Antibody Fv variants against IP18436p

The target is IP18436p, from the melanogaster subgroup: MTFYLEHVLTGDRINLNEGIQILGRHSSCTWVLKYDYMSRYHALIHVNQGDIFIKEMETNNGIFLNYWPTRIGSSWCEVNVGDVLYFGVQLGIEHDGEIPNTFGIFTVKSSG

The starting Fv, numbered sequentially along each chain: VH: QVQLVQSGAEVKKPGASVKVSCKASGYNILKYTIHWVRQAPGQGLEWMGRIKFYDANTKYAPRLQDRVTMTRDTSTSTVYMELSSLRSEDTAVYYCARLGPNKQDPKDYWGQGTTVTVSS VL: DVVMTQSPLSLPVTLGQPASISCKSSQSVDDPYIASDLNWFQQRPGQSPRRLIYEISNRISGVPDRFSGSGSGTDFTLKISRVEAEDVGVYYCMQRVPGPVTFGQGTRLEIK

The predicted pose of the binder on its target:
Amino acid sequence: MTFYLEHVLTGDRINLNEGIQILGRHSSCTWVLKYDYMSRYHALIHVNQGDIFIKEMETNNGIFLNYWPTRIGSSWCEVNVGDVLYFGVQLGIEHDGEIPNTFGIFTVKSSG
Amino acid sequence: QVQLVQSGAEVKKPGASVKVSCKASGYNILKYTIHWVRQAPGQGLEWMGRIKFYDANTKYAPRLQDRVTMTRDTSTSTVYMELSSLRSEDTAVYYCARLGPNKQDPKDYWGQGTTVTVSS
Amino acid sequence: DVVMTQSPLSLPVTLGQPASISCKSSQSVDDPYIASDLNWFQQRPGQSPRRLIYEISNRISGVPDRFSGSGSGTDFTLKISRVEAEDVGVYYCMQRVPGPVTFGQGTRLEIK
């Protein structure tokens, strides 16, 4: 069983390997991602035998889960296959504009 | 509304197996995990494992992993927990639970519990 | 596995008086990238358990504010500021991160 984040518009994939991973714009991150509004050290992801937890690191813009109106914050947040993660951007259910492919918006997926 | 409804009480002999069902309703079952927790008479809670409904990915407590199997049936929105090679120590109430995955969705839902009695 | 050790195991309390329950984990959470997801559950007589506190100190909606959680590292505490008759039951701490899920042995709260 392999987990990954898949970008909702481009299909680009980020493998979610066992253990701790850092996502952000800084070159020292595990995954170096250059999407709009992403912070240098944006997210910490912990994968433990099929359990996926995410939290914000050092980010002004936060992370949003699905259509929830508030950012997930610095506490561990369990996510599951099919969840949508918004890195540094928030799209409510009333969003009626086209979503730029430069926004970091990913679906949690698995393959196996 | 979210509901988890479990199968009825079971009486088993040592060496047998038991299969407890947990039928889920009232939510998008594909997005959530079902945990199994048991409680022997007068004792505390013991986590047995969990199954993710979407892909049937399982994780079991190390103490039980040789004897427990969890499965699901997407057509009936039901998960199953099977415990084999039963012993008197397996006498317990068995709960299924949808535990809130994060602070955005923190609420738990528990089944009513299934009493399994193992006696000779 | 992370072992969760509660004390006391039995807690007789006079109505209206405070109660305090300790939970100690066998593993430190001093790694800045790993935080304990410490939870407190209540089980009233004859009922399924219910969660009171998640992530050390956050009350679940509908839980009275007389319940509070605190702690860090390996040491965590549940406090009830004024015990009421409906508080009779068994209280469990539980961790989910790093996992696998483990519960404390339980603390039986009774009115004396």

Nothing here has been assayed; the structures and all effects on binding are a model's predictions.

Step 1. Per the model, light-chain Y33I together with light-chain E55I probably lowers affinity a great deal. In the starting design, light-chain Y33 rests against target L44 and M57, and light-chain E55 hydrogen-bonds to target S75. The variant cannot be placed reliably on the target, so its contacts are unknown. Isoleucine offers neither an aromatic ring nor a side-chain hydrogen bond, but either mutation could be responsible. The starting design remains the reference, the best so far.

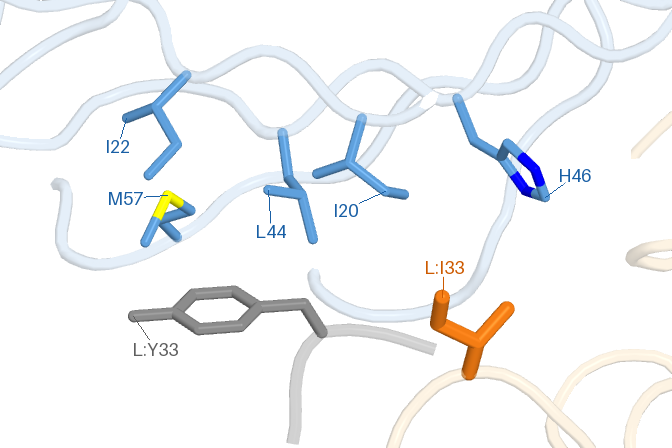
Light-chain Y33I laid onto the reference pose, with the old side chain gray, the new one orange, and target I20, I22, L44, H46 and M57 blue. Each close-up shows one of several predicted models, with close polar atoms joined by dashes; the text follows the consensus of the predictions, so the two can differ.

Step 2. When it comes to light-chain R96T, predicted binding gets worse. This CDR-L3 arginine lies against target F53 and forms a salt bridge with target E78. Threonine is short and uncharged, so it plausibly does neither job, though there is no dependable model of the new complex to confirm that. The mutation is dropped.

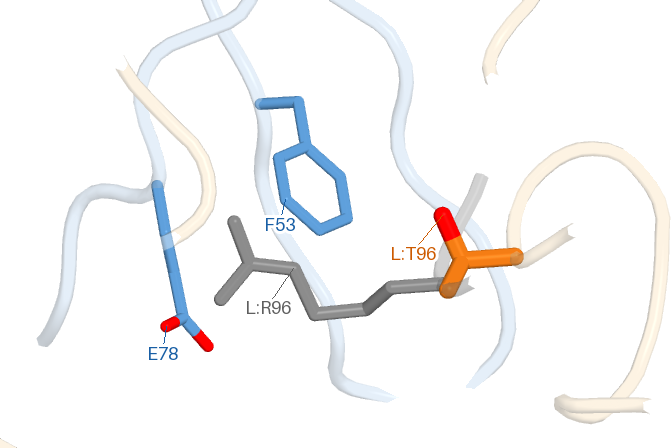
Light-chain R96T beside target F53 and E78.

Step 3. Versus the reference, the heavy-chain Q104F variant is predicted to be a much stronger binder. The glutamine, in CDR-H3, touches target W68 and hydrogen-bonds to T70 and to the backbone of T70 and R71. Phenylalanine gives up those bonds and settles among target L65, W68, T70, I72 and C77. That patch is mostly hydrophobic, so burying a ring there is probably worth more than polar bonds that compete with water. Elsewhere, CDR-L1 gains backbone hydrogen bonds to target K55 and H46, while heavy-chain K31 and P101 lose hydrogen bonds. This variant becomes the reference.

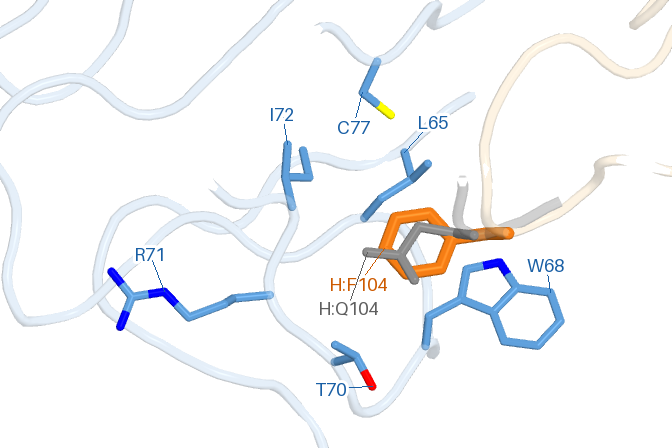
Heavy-chain Q104F among target L65, W68, T70, R71, I72 and C77.

Step 4. Against the target, the heavy-chain K103F variant is expected to perform far worse than the reference. The lysine lies against target I72 and hydrogen-bonds to its backbone. Phenylalanine loses that bond and contacts target L65, W68 and I72, the surface heavy-chain F104 already uses. The Fv shifts on the target, and heavy-chain N102 loses hold of target C77 and E78. A reasonable inference is that the adjacent rings compete for one patch and unseat the loop. The lysine stays.

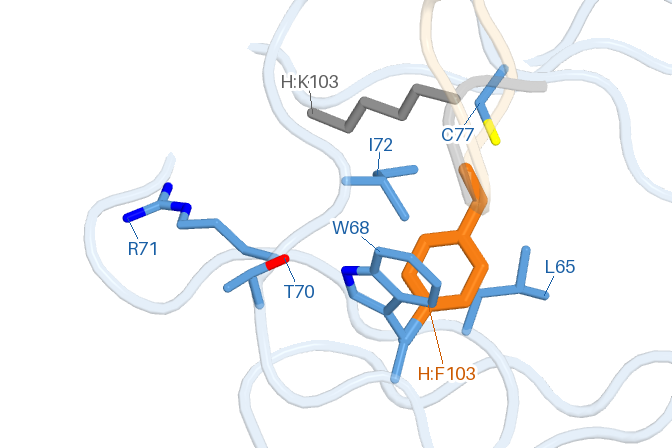
Heavy-chain K103F with target L65, W68, T70, R71, I72 and C77.

Step 5. The model suggests that heavy-chain P101R lowers affinity. Proline simply rests on target E78, whereas arginine adds hydrogen bonds to that residue's backbone and a salt bridge with target D83. However, heavy-chain N102 loses its bond to the target E78 backbone, and heavy-chain K103 lets go of target I72. Accommodating the long side chain seems to cost the rest of CDR-H3 more than it earns locally, and the reference is unchanged.

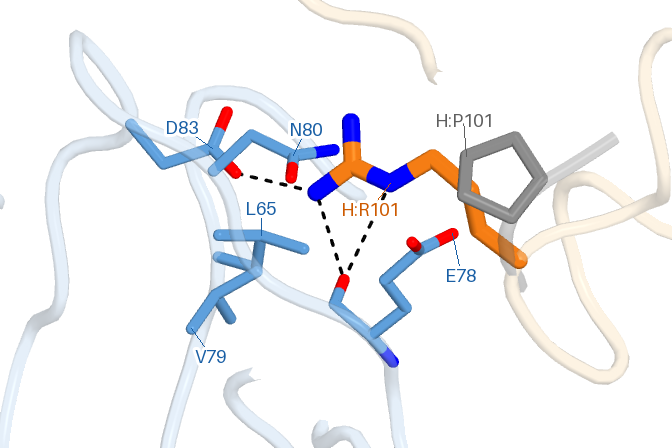
Heavy-chain P101R near target L65, E78, V79, N80 and D83.

Step 6. With light-chain Y33L, predicted binding stays about where it was. In the current reference the tyrosine only grazes target I20, L44 and W76, and leucine brushes the same residues plus K55. The ring appears dispensable here. That casts some suspicion on light-chain E55I in step 1, although the background and the replacement for tyrosine both differ. The reference keeps its tyrosine.

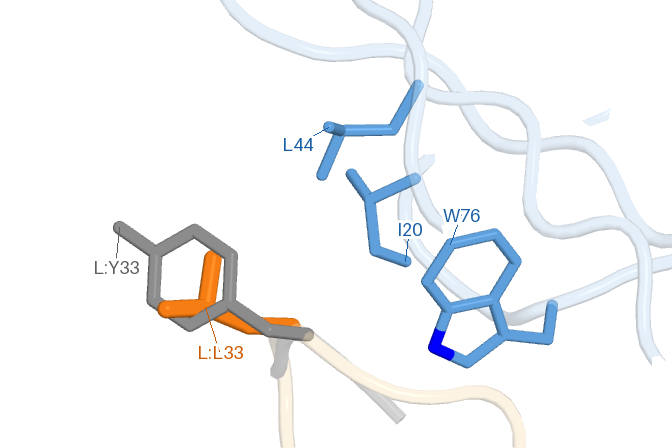
Light-chain Y33L near target I20, L44 and W76.

Step 7. Compared with the reference, the variant carrying heavy-chain Y54L and light-chain A35P is modelled as about an equally good binder. Leucine keeps the tyrosine's contact with target V81. Proline, like alanine, sits against target F53 and W76, but it has no backbone NH, and the backbone hydrogen bond to target H46 gives way to packing. The mutations may each be neutral or may offset one another. Neither is carried forward from this step.

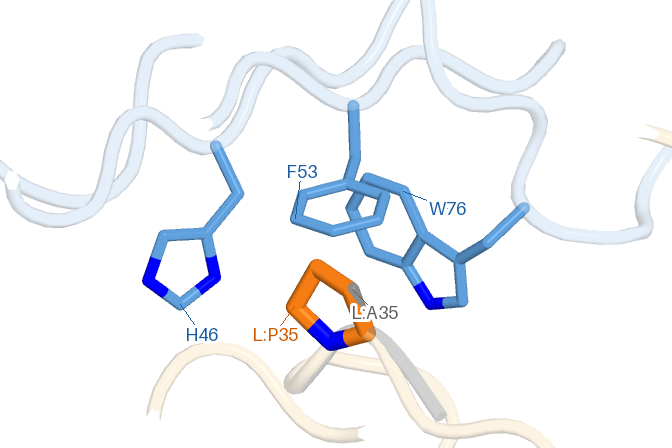
Light-chain A35P beside target H46, F53 and W76.

Step 8. The variant with heavy-chain K52Y and N102Y is predicted to perform far worse against the target than the reference. The CDR-H2 lysine forms salt bridges with target D51 and E78 and hydrogen-bonds to N80. The asparagine touches target C77 and bonds to the E78 backbone. No trustworthy placement emerges for the variant. Removing a positive charge between acidic residues is a likely cost, and so is crowding by the tyrosines, but the two mutations cannot be judged separately. Both are dropped.

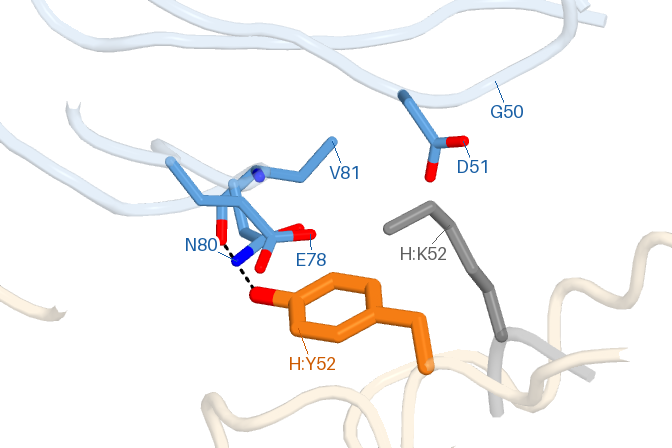
Heavy-chain K52Y with target G50, D51, E78, N80 and V81.

Step 9. Per the model, light-chain A35P combined with light-chain P100R probably boosts affinity. The new proline again trades a backbone bond to target H46 for packing, while keeping F53 and W76. Light-chain position 100 makes no consistent target contact before or after. Light-chain Y33 now meets target I20 and bonds through its backbone to H46, and heavy-chain K59 gains a hydrogen bond to target N48. Losses include the salt bridge from light-chain R96 to target E78. Adding one proline and removing another may reshape the loops, but neither mutation can take the credit alone. Both enter the reference.

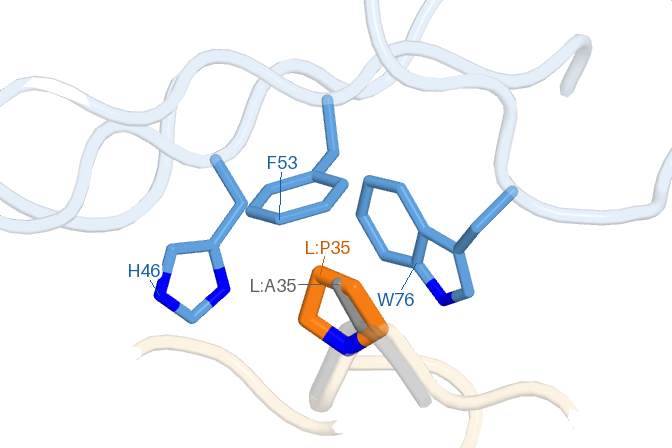
Light-chain A35P with target H46, F53 and W76.

Step 10. Now, when it comes to light-chain P98L, computed binding gets better. Proline contacts target N48 and F53, while leucine contacts N48 and H46, and the rest of the interface is unchanged. The gain could come from the new reach along this target strand, or from freeing the CDR-L3 backbone of proline's constraint. The mutation joins the reference.

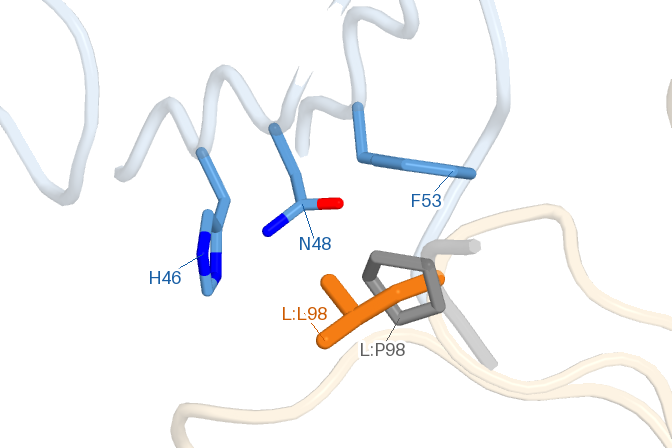
Light-chain P98L beside target H46, N48 and F53.

Step 11. Versus the reference, heavy-chain K31T is predicted to give an about equally good binder. By now this CDR-H1 lysine only skims target N80 and G82, and threonine does no more at N80 and V81. Heavy-chain Y54 also loses its contact with target V81 at no evident cost, suggesting that this edge of the interface contributes little. The reference stands.

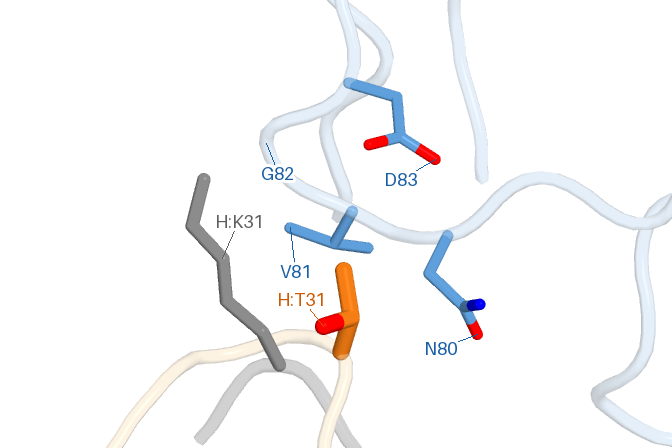
Heavy-chain K31T near target N80, V81, G82 and D83.

Step 12. Against the target, heavy-chain Y54M with light-chain Y33V is expected to perform on par with the reference. Methionine takes over the contact with target V81. Valine no longer reaches target L44, but it retains the I20 contact and the backbone bond to H46, which needs no ring. Nonaromatic hydrophobic side chains seem adequate at both positions, though neither mutation is adopted.

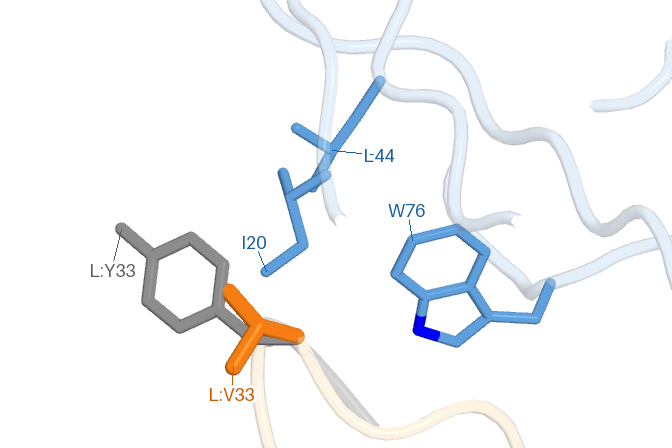
Light-chain Y33V with target I20, L44 and W76.

Step 13. According to the model, light-chain L98R probably leaves affinity about the same. Arginine keeps the leucine's contact with target N48 and loses the one with H46. Since a charged residue does as well without touching target H46, that contact is unlikely to explain step 10. Leucine remains in the reference.

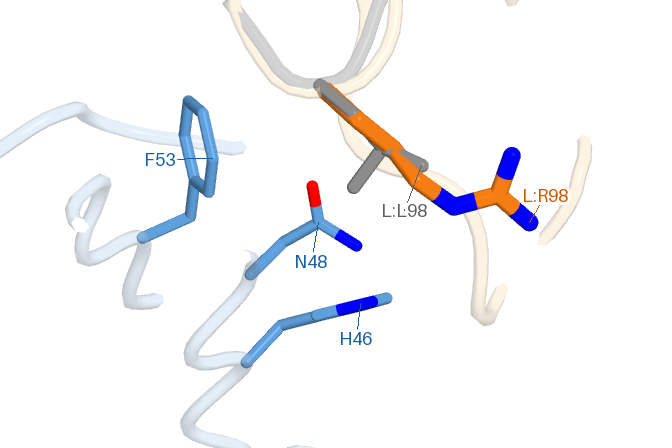
Light-chain L98R near target H46, N48 and F53.

Step 14. As for light-chain L98N, predicted binding holds roughly steady. Asparagine likewise touches target N48 and gives up H46. Hydrophobic, charged and small polar side chains all rank alike here, which points to the removal of proline as the likelier source of the earlier gain. The reference does not change.

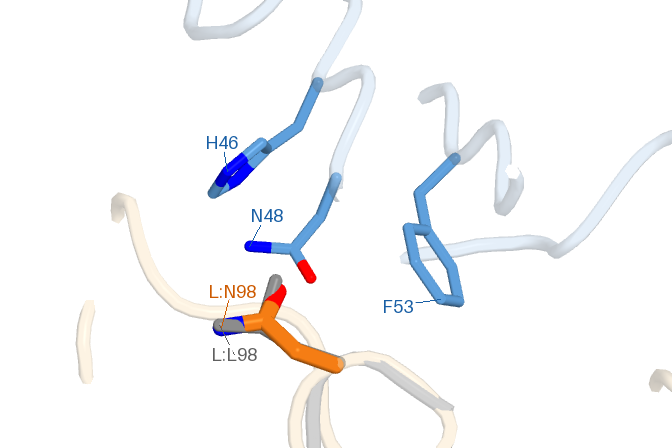
Light-chain L98N with target H46, N48 and F53.

Step 15. Next to the reference, the variant with heavy-chain Y54L and light-chain Y33L is modelled as a comparable binder. The heavy-chain leucine still covers target V81. The light-chain leucine keeps target I20 and the backbone bond to H46 but loses L44. As in step 12, heavy-chain K52 gives up its hydrogen bond to target N80 while keeping its salt bridges, hinting that charge pairing is its more important role. Both tyrosines stay.

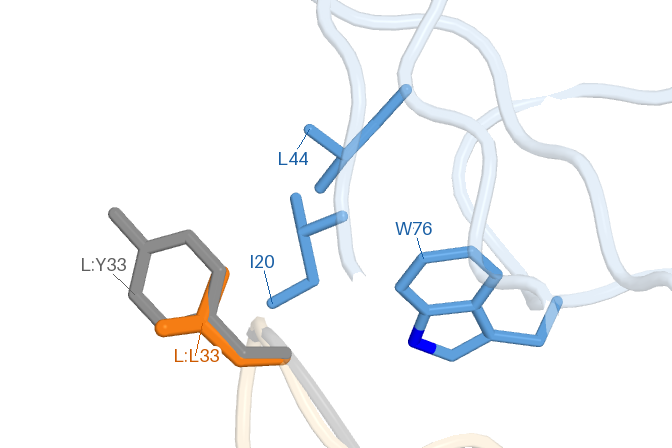
Light-chain Y33L beside target I20, L44 and W76.

Step 16. The heavy-chain K31R variant is predicted to perform about as well against the target as the reference. Where lysine hardly reaches target N80 and G82, arginine lies against G82 and hydrogen-bonds to its backbone. A bond at the rim may do little more than replace one with water, which would explain the lack of benefit. The lysine is retained.

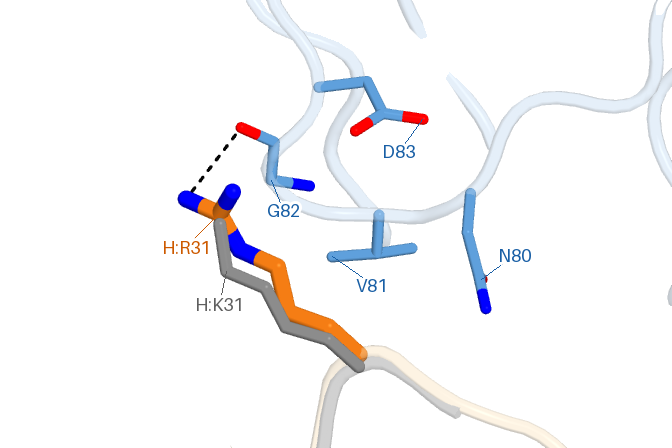
Heavy-chain K31R with target N80, V81, G82 and D83.

Step 17. Per the model, heavy-chain P101N probably makes little difference to affinity. Proline has only glancing contact with target E78 and N80 in this reference, and asparagine sits more closely against E78. Unlike the arginine in step 5, it leaves the neighboring CDR-H3 contacts intact, perhaps because it is smaller. The mutation is not kept.

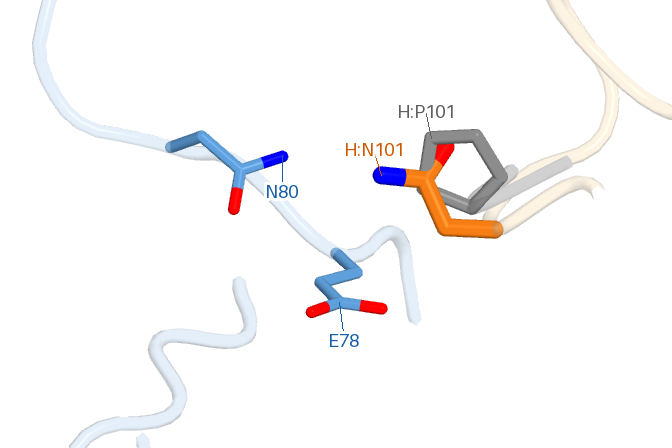
Heavy-chain P101N near target E78 and N80.

The best design overall carries heavy-chain Q104F and light-chain A35P, P98L and P100R. It is predicted to bind far better than the starting design, and its interface is modelled with confidence.

Its sequence: VH: QVQLVQSGAEVKKPGASVKVSCKASGYNILKYTIHWVRQAPGQGLEWMGRIKFYDANTKYAPRLQDRVTMTRDTSTSTVYMELSSLRSEDTAVYYCARLGPNKFDPKDYWGQGTTVTVSS VL: DVVMTQSPLSLPVTLGQPASISCKSSQSVDDPYIPSDLNWFQQRPGQSPRRLIYEISNRISGVPDRFSGSGSGTDFTLKISRVEAEDVGVYYCMQRVLGRVTFGQGTRLEIK

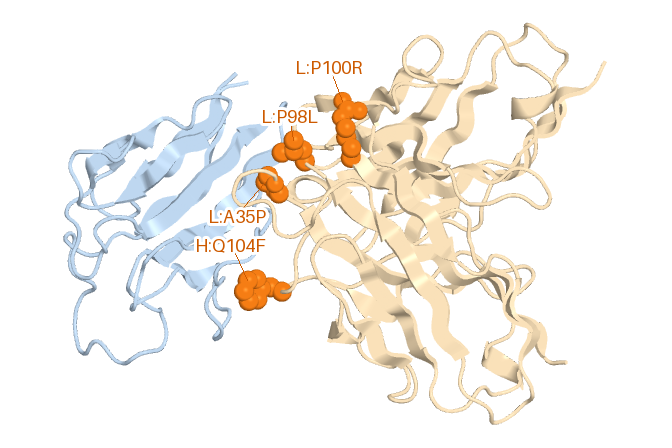
The whole final complex, with the target pale blue, the binder pale orange, and side chains that differ from the start as orange spheres.

The predictions most clearly favor an aromatic, hydrophobic side chain at heavy-chain 104, set into the target patch of L65, W68, T70, I72 and C77. Beside it they favor keeping heavy-chain N102 and K103, which hydrogen-bond to the target backbone. The best design also meets the target's acidic residues with positive charge: heavy-chain R50, K52 and K59 pair with target D51, and heavy-chain K52 also reaches target E78.

On the light chain, the predictions favor P35, against target H46, F53 and W76, in combination with light-chain R100. Light-chain 98, next to target N48, does better with leucine than proline, and arginine or asparagine serves about as well as leucine. There is latitude at light-chain 33 and heavy-chain 54, where several hydrophobic residues rank alike, and at heavy-chain 31, where lysine, threonine and arginine do.

The predictions argue against a second ring at heavy-chain 103, arginine at heavy-chain 101 and threonine at light-chain 96. They also disfavor the pairs heavy-chain K52Y with N102Y and light-chain Y33I with E55I, without showing which member is at fault. In CDR-H3 especially, they favor side chains that add contact without pulling their neighbors off the target.